# Supplementary Note: Sequential Substitutions in a 70-Residue Minibinder

The target is a bacterial helix-turn-helix transcriptional regulator.

Target sequence: MGESPITLGKLIKSARLEAGLTQDNLATRVGVTSRYIMAIENENKYPSIQVLSKIICTLKISADTIFYPEMQHKTVMTPTY

Starting binder sequence: SNKDKKKLIIKAALDTLEEAVEIAINILGVSADDGDDDADPDSPASKIWAKILEPAIERASKKIKEIENS

Folding the sequences together gives this model.
């Protein structure tokens, strides 16, 4: 019964580590400072809507590359007419 | 395997948070192009954002526990 709730910072940290990214790597890809990422993960800062959107996209692309490497390179050859 | 479960947990959590972002954009009318390091945490928009995000974190937590227990 004494389980701690999962925080946003813990979710982002877990996802970042699973994607194999450092805080600096994530910050660079998102366009924020490393301090901003650290505040989200460790200081319970809520990112802005736009920053969280970029974090999610970055982490999902990195995770999908690990799961589905051949799917990211799929070329669709459909006749237009 | 436990590694496959962890990756599924993380993807489910990210999908849930992405839904929260989409809801917030629709309600608050903000552009995804704004990178804002200086967002005022006391603004009404930031308070509304927190009220959207907190339930999404709870939903993600429930999905995580369900996957772990399956």
């Amino acid at each position: 019964m004494g389980e701690s709730p999962i925080t946003l910072g813990k979710l982002i940290k877990s996802a970042r580590l699973e994607a194999g990214l450092t805080q600096d790597n994530l910050a660079t890809r998102v366009g924020v400072t490393s301090r901003y990422i650290m505040a989200i993960e460790n200081e319970n800062k809520y990112p802005s809507i736009q920053v969280l959107s970029k974090i999610i996209c970055t982490l999902k692309i990195s995770a999908d590359t690990i799961f589905y490497p051949e799917m990211q390179h799929k070329t669709v050859m459909t006749p237009t007419y | 395997s436990n590694k496959d479960k962890k990756k599924l947990i993380i993807k489910a959590a990210l999908d849930t948070l992405e839904e929260a972002v989409e809801i917030a954009i629709n309600i608050l009318g903000v552009s995804a192009d704004d990178g804002d390091d200086d967002a005022d945490p006391d603004s009404p928009a930031s308070k509304i954002w927190a009220k959207i995000l907190e339930p999404a974190i709870e939903r993600a937590s429930k999905k995580i526990k369900e996957i772990e227990n399956s």

All structures and binding effects described here are computational predictions, not laboratory measurements.

## Lys6Ala and Leu53Val

This variant of the starting design combined Lys6Ala in helix 1 with Leu53Val in helix 2. It was predicted to bind worse, so the starting design was kept. Lys6 had packed against target Glu18, which Ala6 hardly reached. Leu53 had rested on target Tyr46, whereas Val53 made only slight contact with target Leu52. Both new side chains are smaller, which probably cost contact at each site, though the two effects cannot be separated. The side chain of binder Trp49 also lost its hydrogen bond to the backbone of target Pro47.

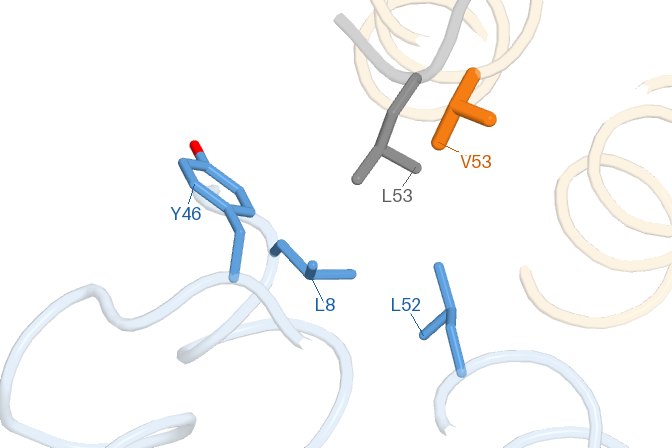
Leu53Val, with the old side chain in gray, the new one in orange and target residues Leu8, Tyr46 and Leu52 in blue. The close-ups each come from a single predicted structure, whose polar contacts are dashed; some don't hold up in repeat predictions, and the text doesn't count them.

## Lys7Ile, Ala32Gln and Ala39Lys

The next variant of the starting design carried Lys7Ile in helix 1 and two loop substitutions, Ala32Gln and Ala39Lys. Predicted binding was far weaker, and the starting design stayed in place. Lys7 had packed on target Phe67, Ala32 had lightly touched target Gln50 and Lys54, and Ala39 had no lasting target contact. The variant gave no reliable placement on the target, so its new contacts cannot be read, nor can the loss be assigned to one substitution.

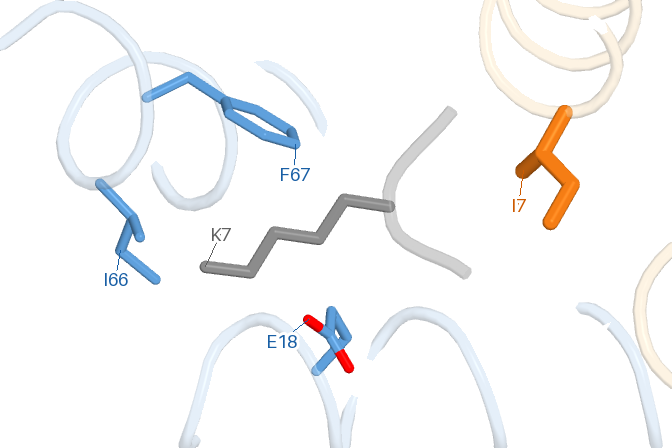
Lys7Ile, with the variant laid onto the earlier design's pose, near target residues Glu18, Ile66 and Phe67.

## Ile10Ala and Ala39Tyr

Here Ile10Ala in helix 1 was paired with Ala39Tyr in the loop between the helices. The variant was predicted to bind better, and both substitutions were carried forward. Ala10 still packed on target Ala15 and Glu18, as Ile10 had. Tyr39 gained packing on target Ser48, where Ala39 had made no steady contact; its larger aromatic side chain probably made that possible. Binder Leu17, Ile57 and Ala60 also gained contact with target Leu11. Which substitution mattered more is unknown.

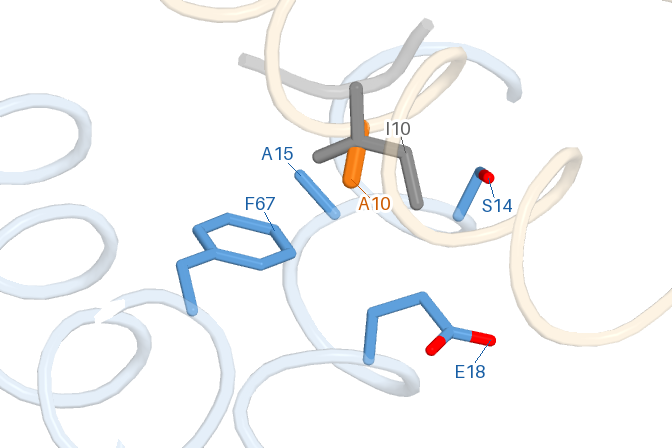
Ile10Ala, shown with target residues Ser14, Ala15, Glu18 and Phe67.

## Lys6Arg, Lys7Arg, Asp36Pro and Ala50Arg

Four substitutions were added to the best design so far: Lys6Arg and Lys7Arg in helix 1, Asp36Pro in the loop and Ala50Arg in helix 2. Predicted binding was stronger again, and all four were kept. Arg6 packed on target Glu18 as Lys6 had, and added a salt bridge to it, a pairing of opposite charges that may have helped. Arg7 packed on target Ile66 instead of Phe67. Pro36 lightly touched target Ser48 and Gln50, while Arg50 kept the packing on target Tyr46.

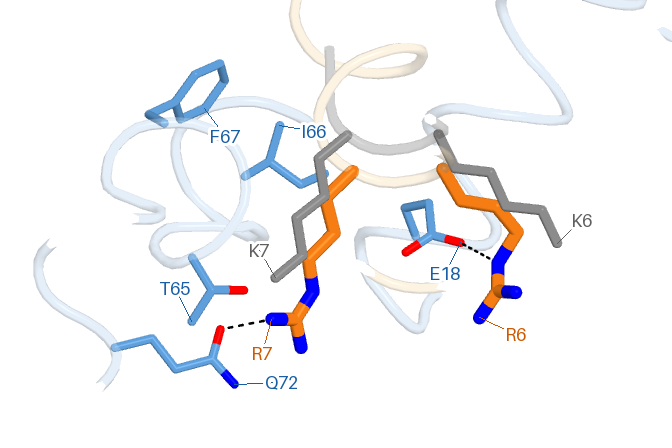
Lys6Arg and Lys7Arg, shown with target residues Glu18, Thr65, Ile66, Phe67 and Gln72.

## Ile25Val, Leu53Ala and Ser61Ile

This variant joined Ile25Val in helix 1 to Leu53Ala and Ser61Ile in helix 2. It was predicted to bind far worse, and none of the three was retained. Val25 and Ala53 only grazed target Ile49 and Tyr46, on which the longer side chains had packed. Ile61 stayed against target Ile6, as Ser61 had been. Lost nonpolar bulk may have contributed, but the contacts do not fully explain so large a drop.

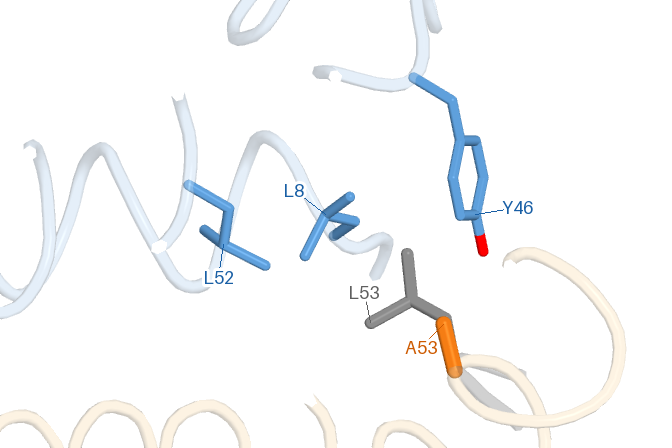
Leu53Ala, shown with target residues Leu8, Tyr46 and Leu52.

## Asp34Gly and Ser61Gln

Asp34Gly in the loop was combined with Ser61Gln in helix 2. The result was far weaker predicted binding, and the best design so far was unchanged. The backbone of Asp34 had hydrogen-bonded to target Gln50, and Ser61 had packed on target Ile6; neither replacement kept a steady target contact. The whole binder also shifted on the target, and Leu53 lost its packing on target Tyr46. That shift prevents a clear assignment of cause.

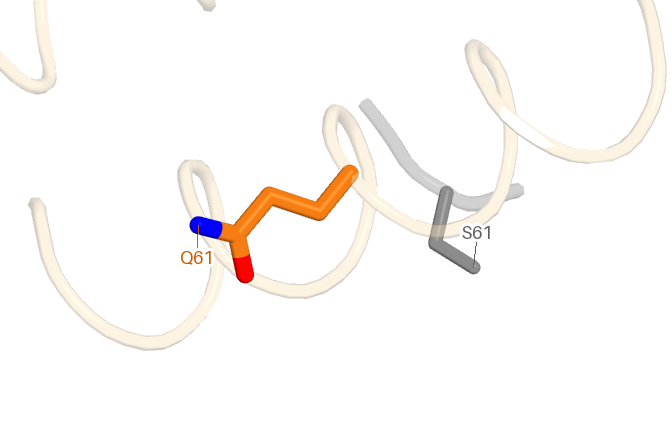
Ser61Gln, with the old binder laid onto the new pose and no target residue close enough to be drawn.

## Lys11Arg, Glu18Ala and Ser46Gly

Two helix 1 substitutions, Lys11Arg and Glu18Ala, were tested with Ser46Gly in helix 2. Predicted binding was essentially unchanged, and the three were not carried forward. Binder Glu18 had packed on target Ile56 and formed a salt bridge with target Lys60; Ala18 kept only the packing. Arg11 just reached target Tyr68, and position 46 had no steady target contact before or after. New loop contacts from binder Asp37 and Asp38 to target Tyr36 or Ser48 may have offset the lost salt bridge.

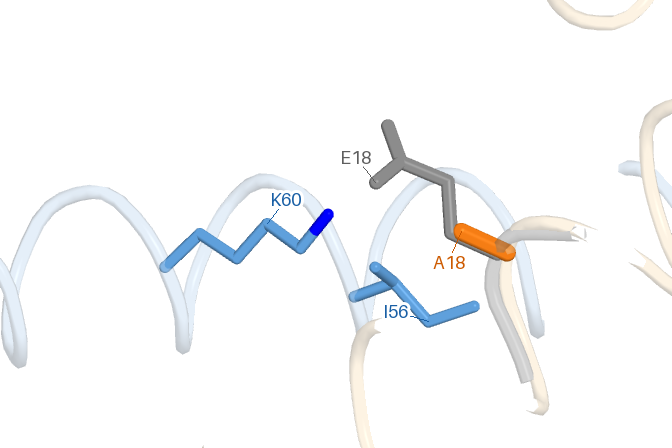
Glu18Ala, shown with target residues Ile56 and Lys60.

## Ile9Val, Leu14Tyr, Leu17Gln and Asp34Leu

This variant changed three helix 1 residues, through Ile9Val, Leu14Tyr and Leu17Gln, and one loop residue, through Asp34Leu. It was predicted to bind far worse and was set aside. Leu14 had packed on target Ala15, Ile56, Leu59, Lys60 and Phe67, and Leu17 on target Leu8, Leu11 and Ile56. No trustworthy placement emerged for the variant. Polar Gln17 is probably a poor match for that nonpolar surface, but the other substitutions may share the blame.

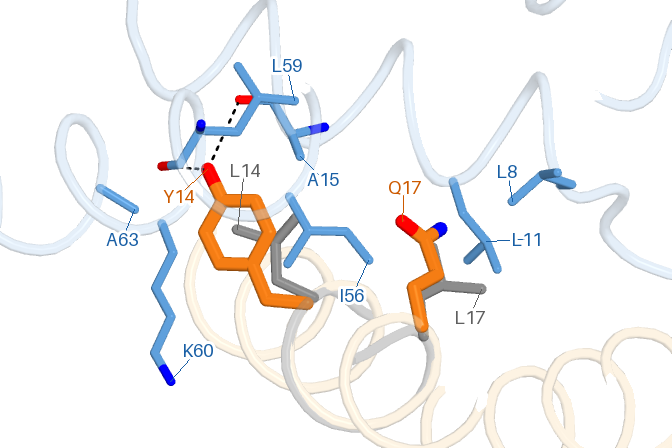
Leu14Tyr and Leu17Gln, shown with target residues Leu8, Leu11, Ala15, Ile56, Leu59, Lys60 and Ala63.

## Ala10Leu, Leu14Arg, Glu18Pro and Ala60Ile

Ala10Leu, Leu14Arg and Glu18Pro altered helix 1, while Ala60Ile altered helix 2. Predicted binding fell sharply, and the best design so far remained. Leu10 and Ile60 held the contacts of the alanines they replaced. Arg14, however, kept only target Lys60 from Leu14's packing partners and gained a salt bridge with target Asp64. Pro18 lost the salt bridge to target Lys60, as did the unchanged binder Asp15. Putting a charge where leucine had met mostly nonpolar residues is a likely contributor.

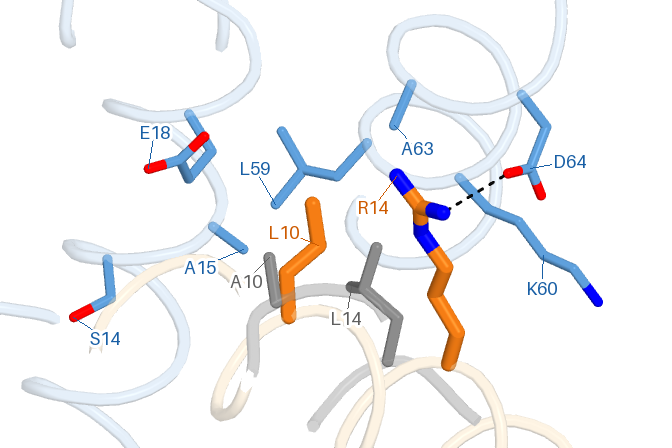
Leu14Arg and Ala10Leu, shown with target residues Ser14, Ala15, Glu18, Leu59, Lys60, Ala63 and Asp64.

## Leu8Phe, Ala13Pro, Ala32Val and Arg50Ile

Leu8Phe and Ala13Pro in helix 1 were joined by Ala32Val in the loop and Arg50Ile in helix 2. The variant was predicted to bind far worse, so none was adopted. Position 8 had no steady target contact either way, Pro13 still packed on target Leu11, and Ile50 still packed on target Tyr46. Val32 even gained packing on target Ser53. Meanwhile, binder Leu17, Ile57 and Ala60 all lost contact with target Leu11, which may be part of the reason.

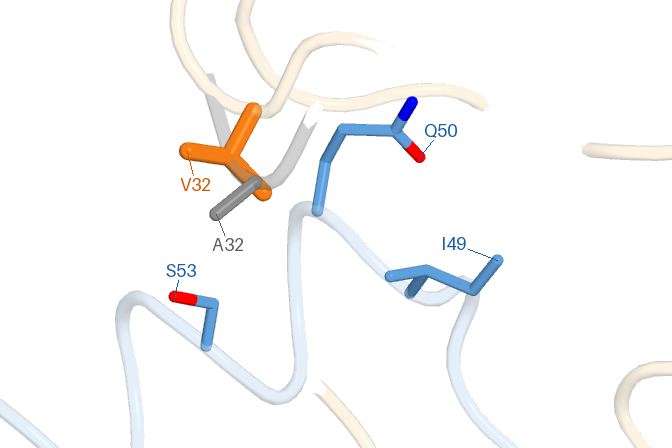
Ala32Val, shown with target residues Ile49, Gln50 and Ser53.

## Ile25Ala, Asp38Glu and Ser46Gly

Ile25Ala in helix 1, Asp38Glu in the loop and Ser46Gly in helix 2 made up this variant. It was predicted to bind better, and all three substitutions joined the best design so far. Ala25 barely met target Ile49, but binder Val21 now packed there. Asp38 had made no steady contact; Glu38 packed on target Tyr36 and Lys45 and formed a salt bridge with Lys45. That added charge pairing is a plausible source of the gain. Position 46 remained without steady target contact.

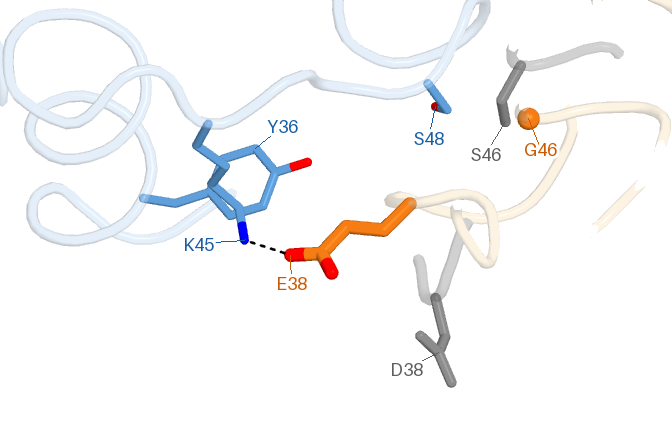
Asp38Glu and Ser46Gly, shown with target residues Tyr36, Lys45 and Ser48.

## Ala10Tyr, Ala32Leu and Asp37Leu

Ala10Tyr in helix 1 was tested with the loop substitutions Ala32Leu and Asp37Leu. Predicted binding was far weaker, and the design was left as it was. Tyr10 added target Ser14 to its packing partners, and Leu32 packed on target Ser53. Leu37 packed on target Val32 and Val51 but lost one of Asp37's backbone hydrogen bonds with target Ser48. Binder Tyr39 also lost its hydrogen bond to target Gln50. Extra nonpolar contact evidently did not compensate, perhaps because the loop's polar contacts were disturbed.

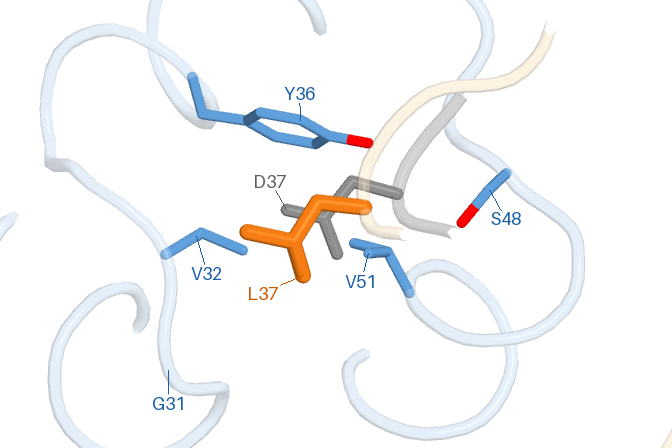
Asp37Leu, shown with target residues Gly31, Val32, Tyr36, Ser48 and Val51.

## Glu18Trp, Asp37Glu and Glu54Lys

This variant contained Glu18Trp in helix 1, Asp37Glu in the loop and Glu54Lys in helix 2. It was predicted to bind far worse, and nothing was carried forward. Binder Glu18 had bridged to target Lys60, the backbone of Asp37 had bonded to target Tyr36 and Ser48, and Glu54 had packed on target Tyr46. With no dependable placement for the variant, the contacts cannot show which change was most harmful.

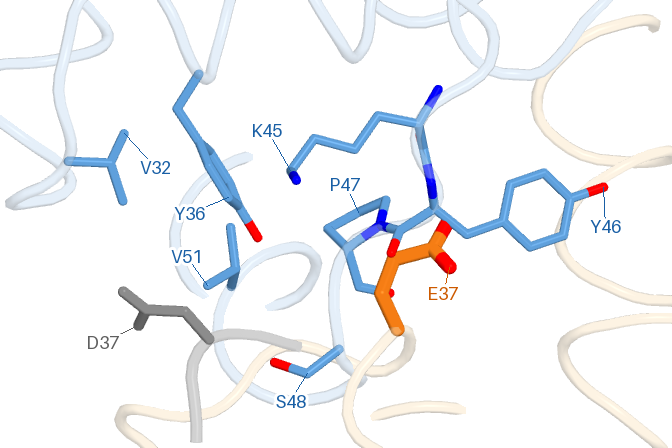
Asp37Glu, with the variant laid onto the earlier design's pose, near target residues Val32, Tyr36, Lys45, Tyr46, Pro47, Ser48 and Val51.

## Arg6Lys, Glu18Asp, Ala32Tyr and Ser61Arg

Arg6Lys and Glu18Asp in helix 1 accompanied Ala32Tyr in the loop and Ser61Arg in helix 2. Predicted binding was again far weaker, and the previous residues were kept. Arg6 had been salt-bridged to target Glu18, binder Glu18 to target Lys60, and Ser61 had packed on target Ile6. Lys6 and Asp18 preserve charge, so charge loss cannot explain the result at those positions; the variant's placement was too uncertain to say more.

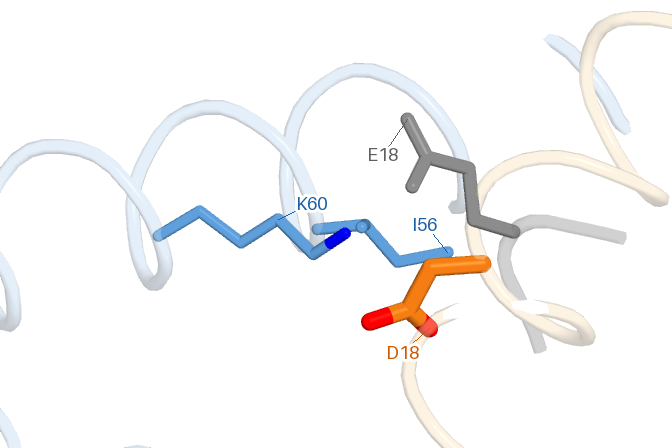
Glu18Asp, with the variant laid onto the earlier design's pose, near target residues Ile56 and Lys60.

## Leu14Asn, Leu53Val and Glu54Lys

Leu14Asn in helix 1 was combined with Leu53Val and Glu54Lys in helix 2. This variant was predicted to bind far worse and was not adopted. Leu14 had packed on target Ala15, Ile56, Leu59 and Lys60, while Leu53 and Glu54 had both packed on target Tyr46. Asn14 is smaller and polar, probably a poor substitute at a largely nonpolar site. No firm placement was obtained, so the three effects remain entangled.

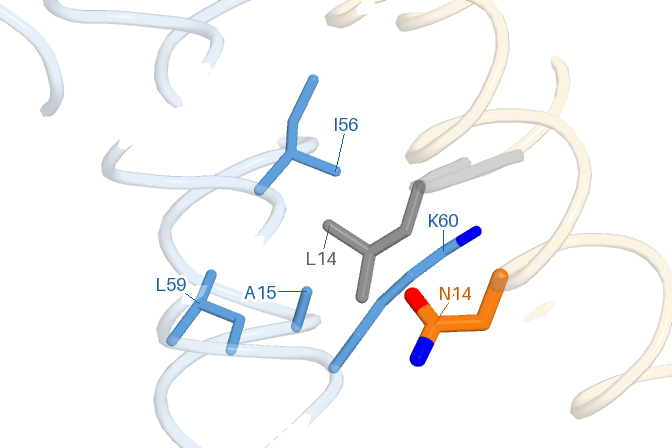
Leu14Asn, with the variant laid onto the earlier design's pose, near target residues Ala15, Ile56, Leu59 and Lys60.

## Arg6Trp, Gly35Tyr and Glu54Val

The substitutions here were Arg6Trp in helix 1, Gly35Tyr in the loop and Glu54Val in helix 2. Predicted binding was far weaker, leaving the best design so far intact. Trp6 cannot replace the positive charge that Arg6 had offered target Glu18, a likely disadvantage. Gly35 had only brushed target Gln50, and Glu54 had packed on target Tyr46. The new contacts could not be modelled with confidence.

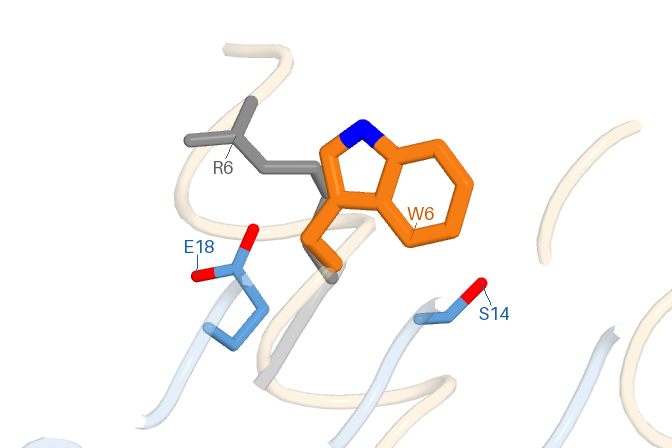
Arg6Trp, shown with target residues Ser14 and Glu18.

## Ala32His and Pro36Asn

Two loop substitutions, Ala32His and Pro36Asn, formed this variant. It was predicted to bind far worse, and neither was kept. Ala32 had lightly touched target Ile49, Gln50 and Ser53, and the backbone of Pro36 had hydrogen-bonded to target Ser48. Both replacements are larger or more polar than the residues they displaced, but without a reliable placement the cause stays open.

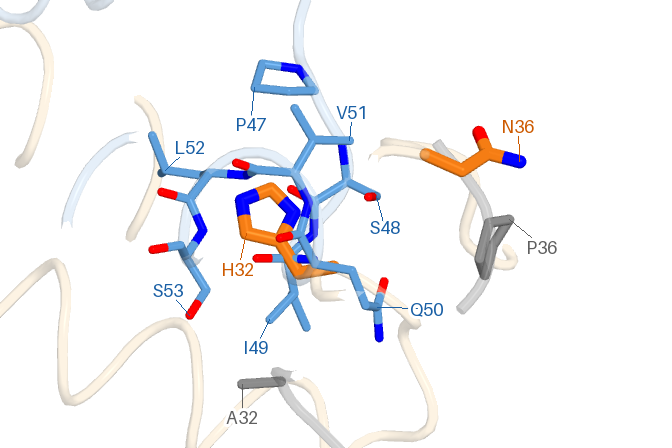
Ala32His and Pro36Asn, with the variant laid onto the earlier design's pose, near target residues Pro47, Ser48, Ile49, Gln50, Val51, Leu52 and Ser53.

## Overall best design

The best design overall was the one that gained Ile25Ala, Asp38Glu and Ser46Gly, on top of Ile10Ala, Ala39Tyr, Lys6Arg, Lys7Arg, Asp36Pro and Ala50Arg. It was predicted to bind far better than the starting design.

Final binder sequence: SNKDKRRLIAKAALDTLEEAVEIAANILGVSADDGPDEYDPDSPAGKIWRKILEPAIERASKKIKEIENS

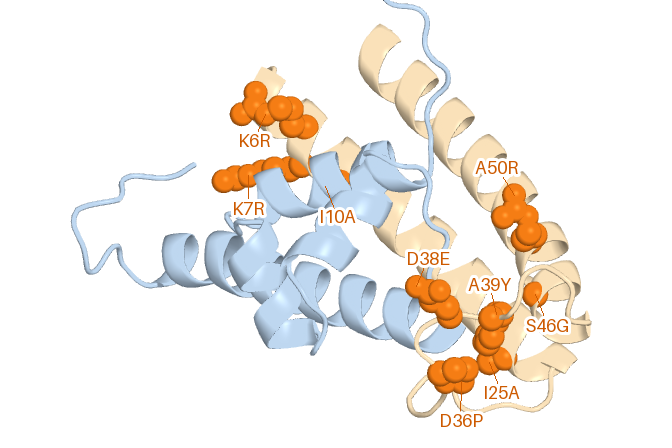
The whole final complex, with the target in pale blue, the binder in pale orange and side chains that differ from the start as orange spheres.

## What this target wants from a binder

The predictions favored a nonpolar stripe on helix 1. Leu14 and Leu17 met target Leu8, Leu11, Ala15, Ile56 and Leu59, and every variant that replaced Leu14 with a polar, charged or aromatic residue did far worse, always alongside other substitutions. On helix 2, Leu53 suited target Tyr46; valine and alanine there appeared only in losing variants. Bulk was not useful everywhere: alanine at positions 10 and 25 occurred in improved designs, while leucine or tyrosine at position 10 occurred in much weaker ones.

Charge appeared most useful when matched. Arg6 faced target Glu18 and Glu38 faced target Lys45, both in improved designs. Binder Glu18 paired with target Lys60, yet alanine there came with little change, so that bridge may be dispensable. Glu54 is best left alone, since lysine and valine both coincided with large losses.

In the loop, the predictions favored Tyr39 and the backbone hydrogen bonds of residues 36 and 37 to the target. Ala32 is best kept small: every larger residue tried there accompanied a far weaker prediction. Because substitutions were always tested in groups, these are preferences to test singly, not established rules.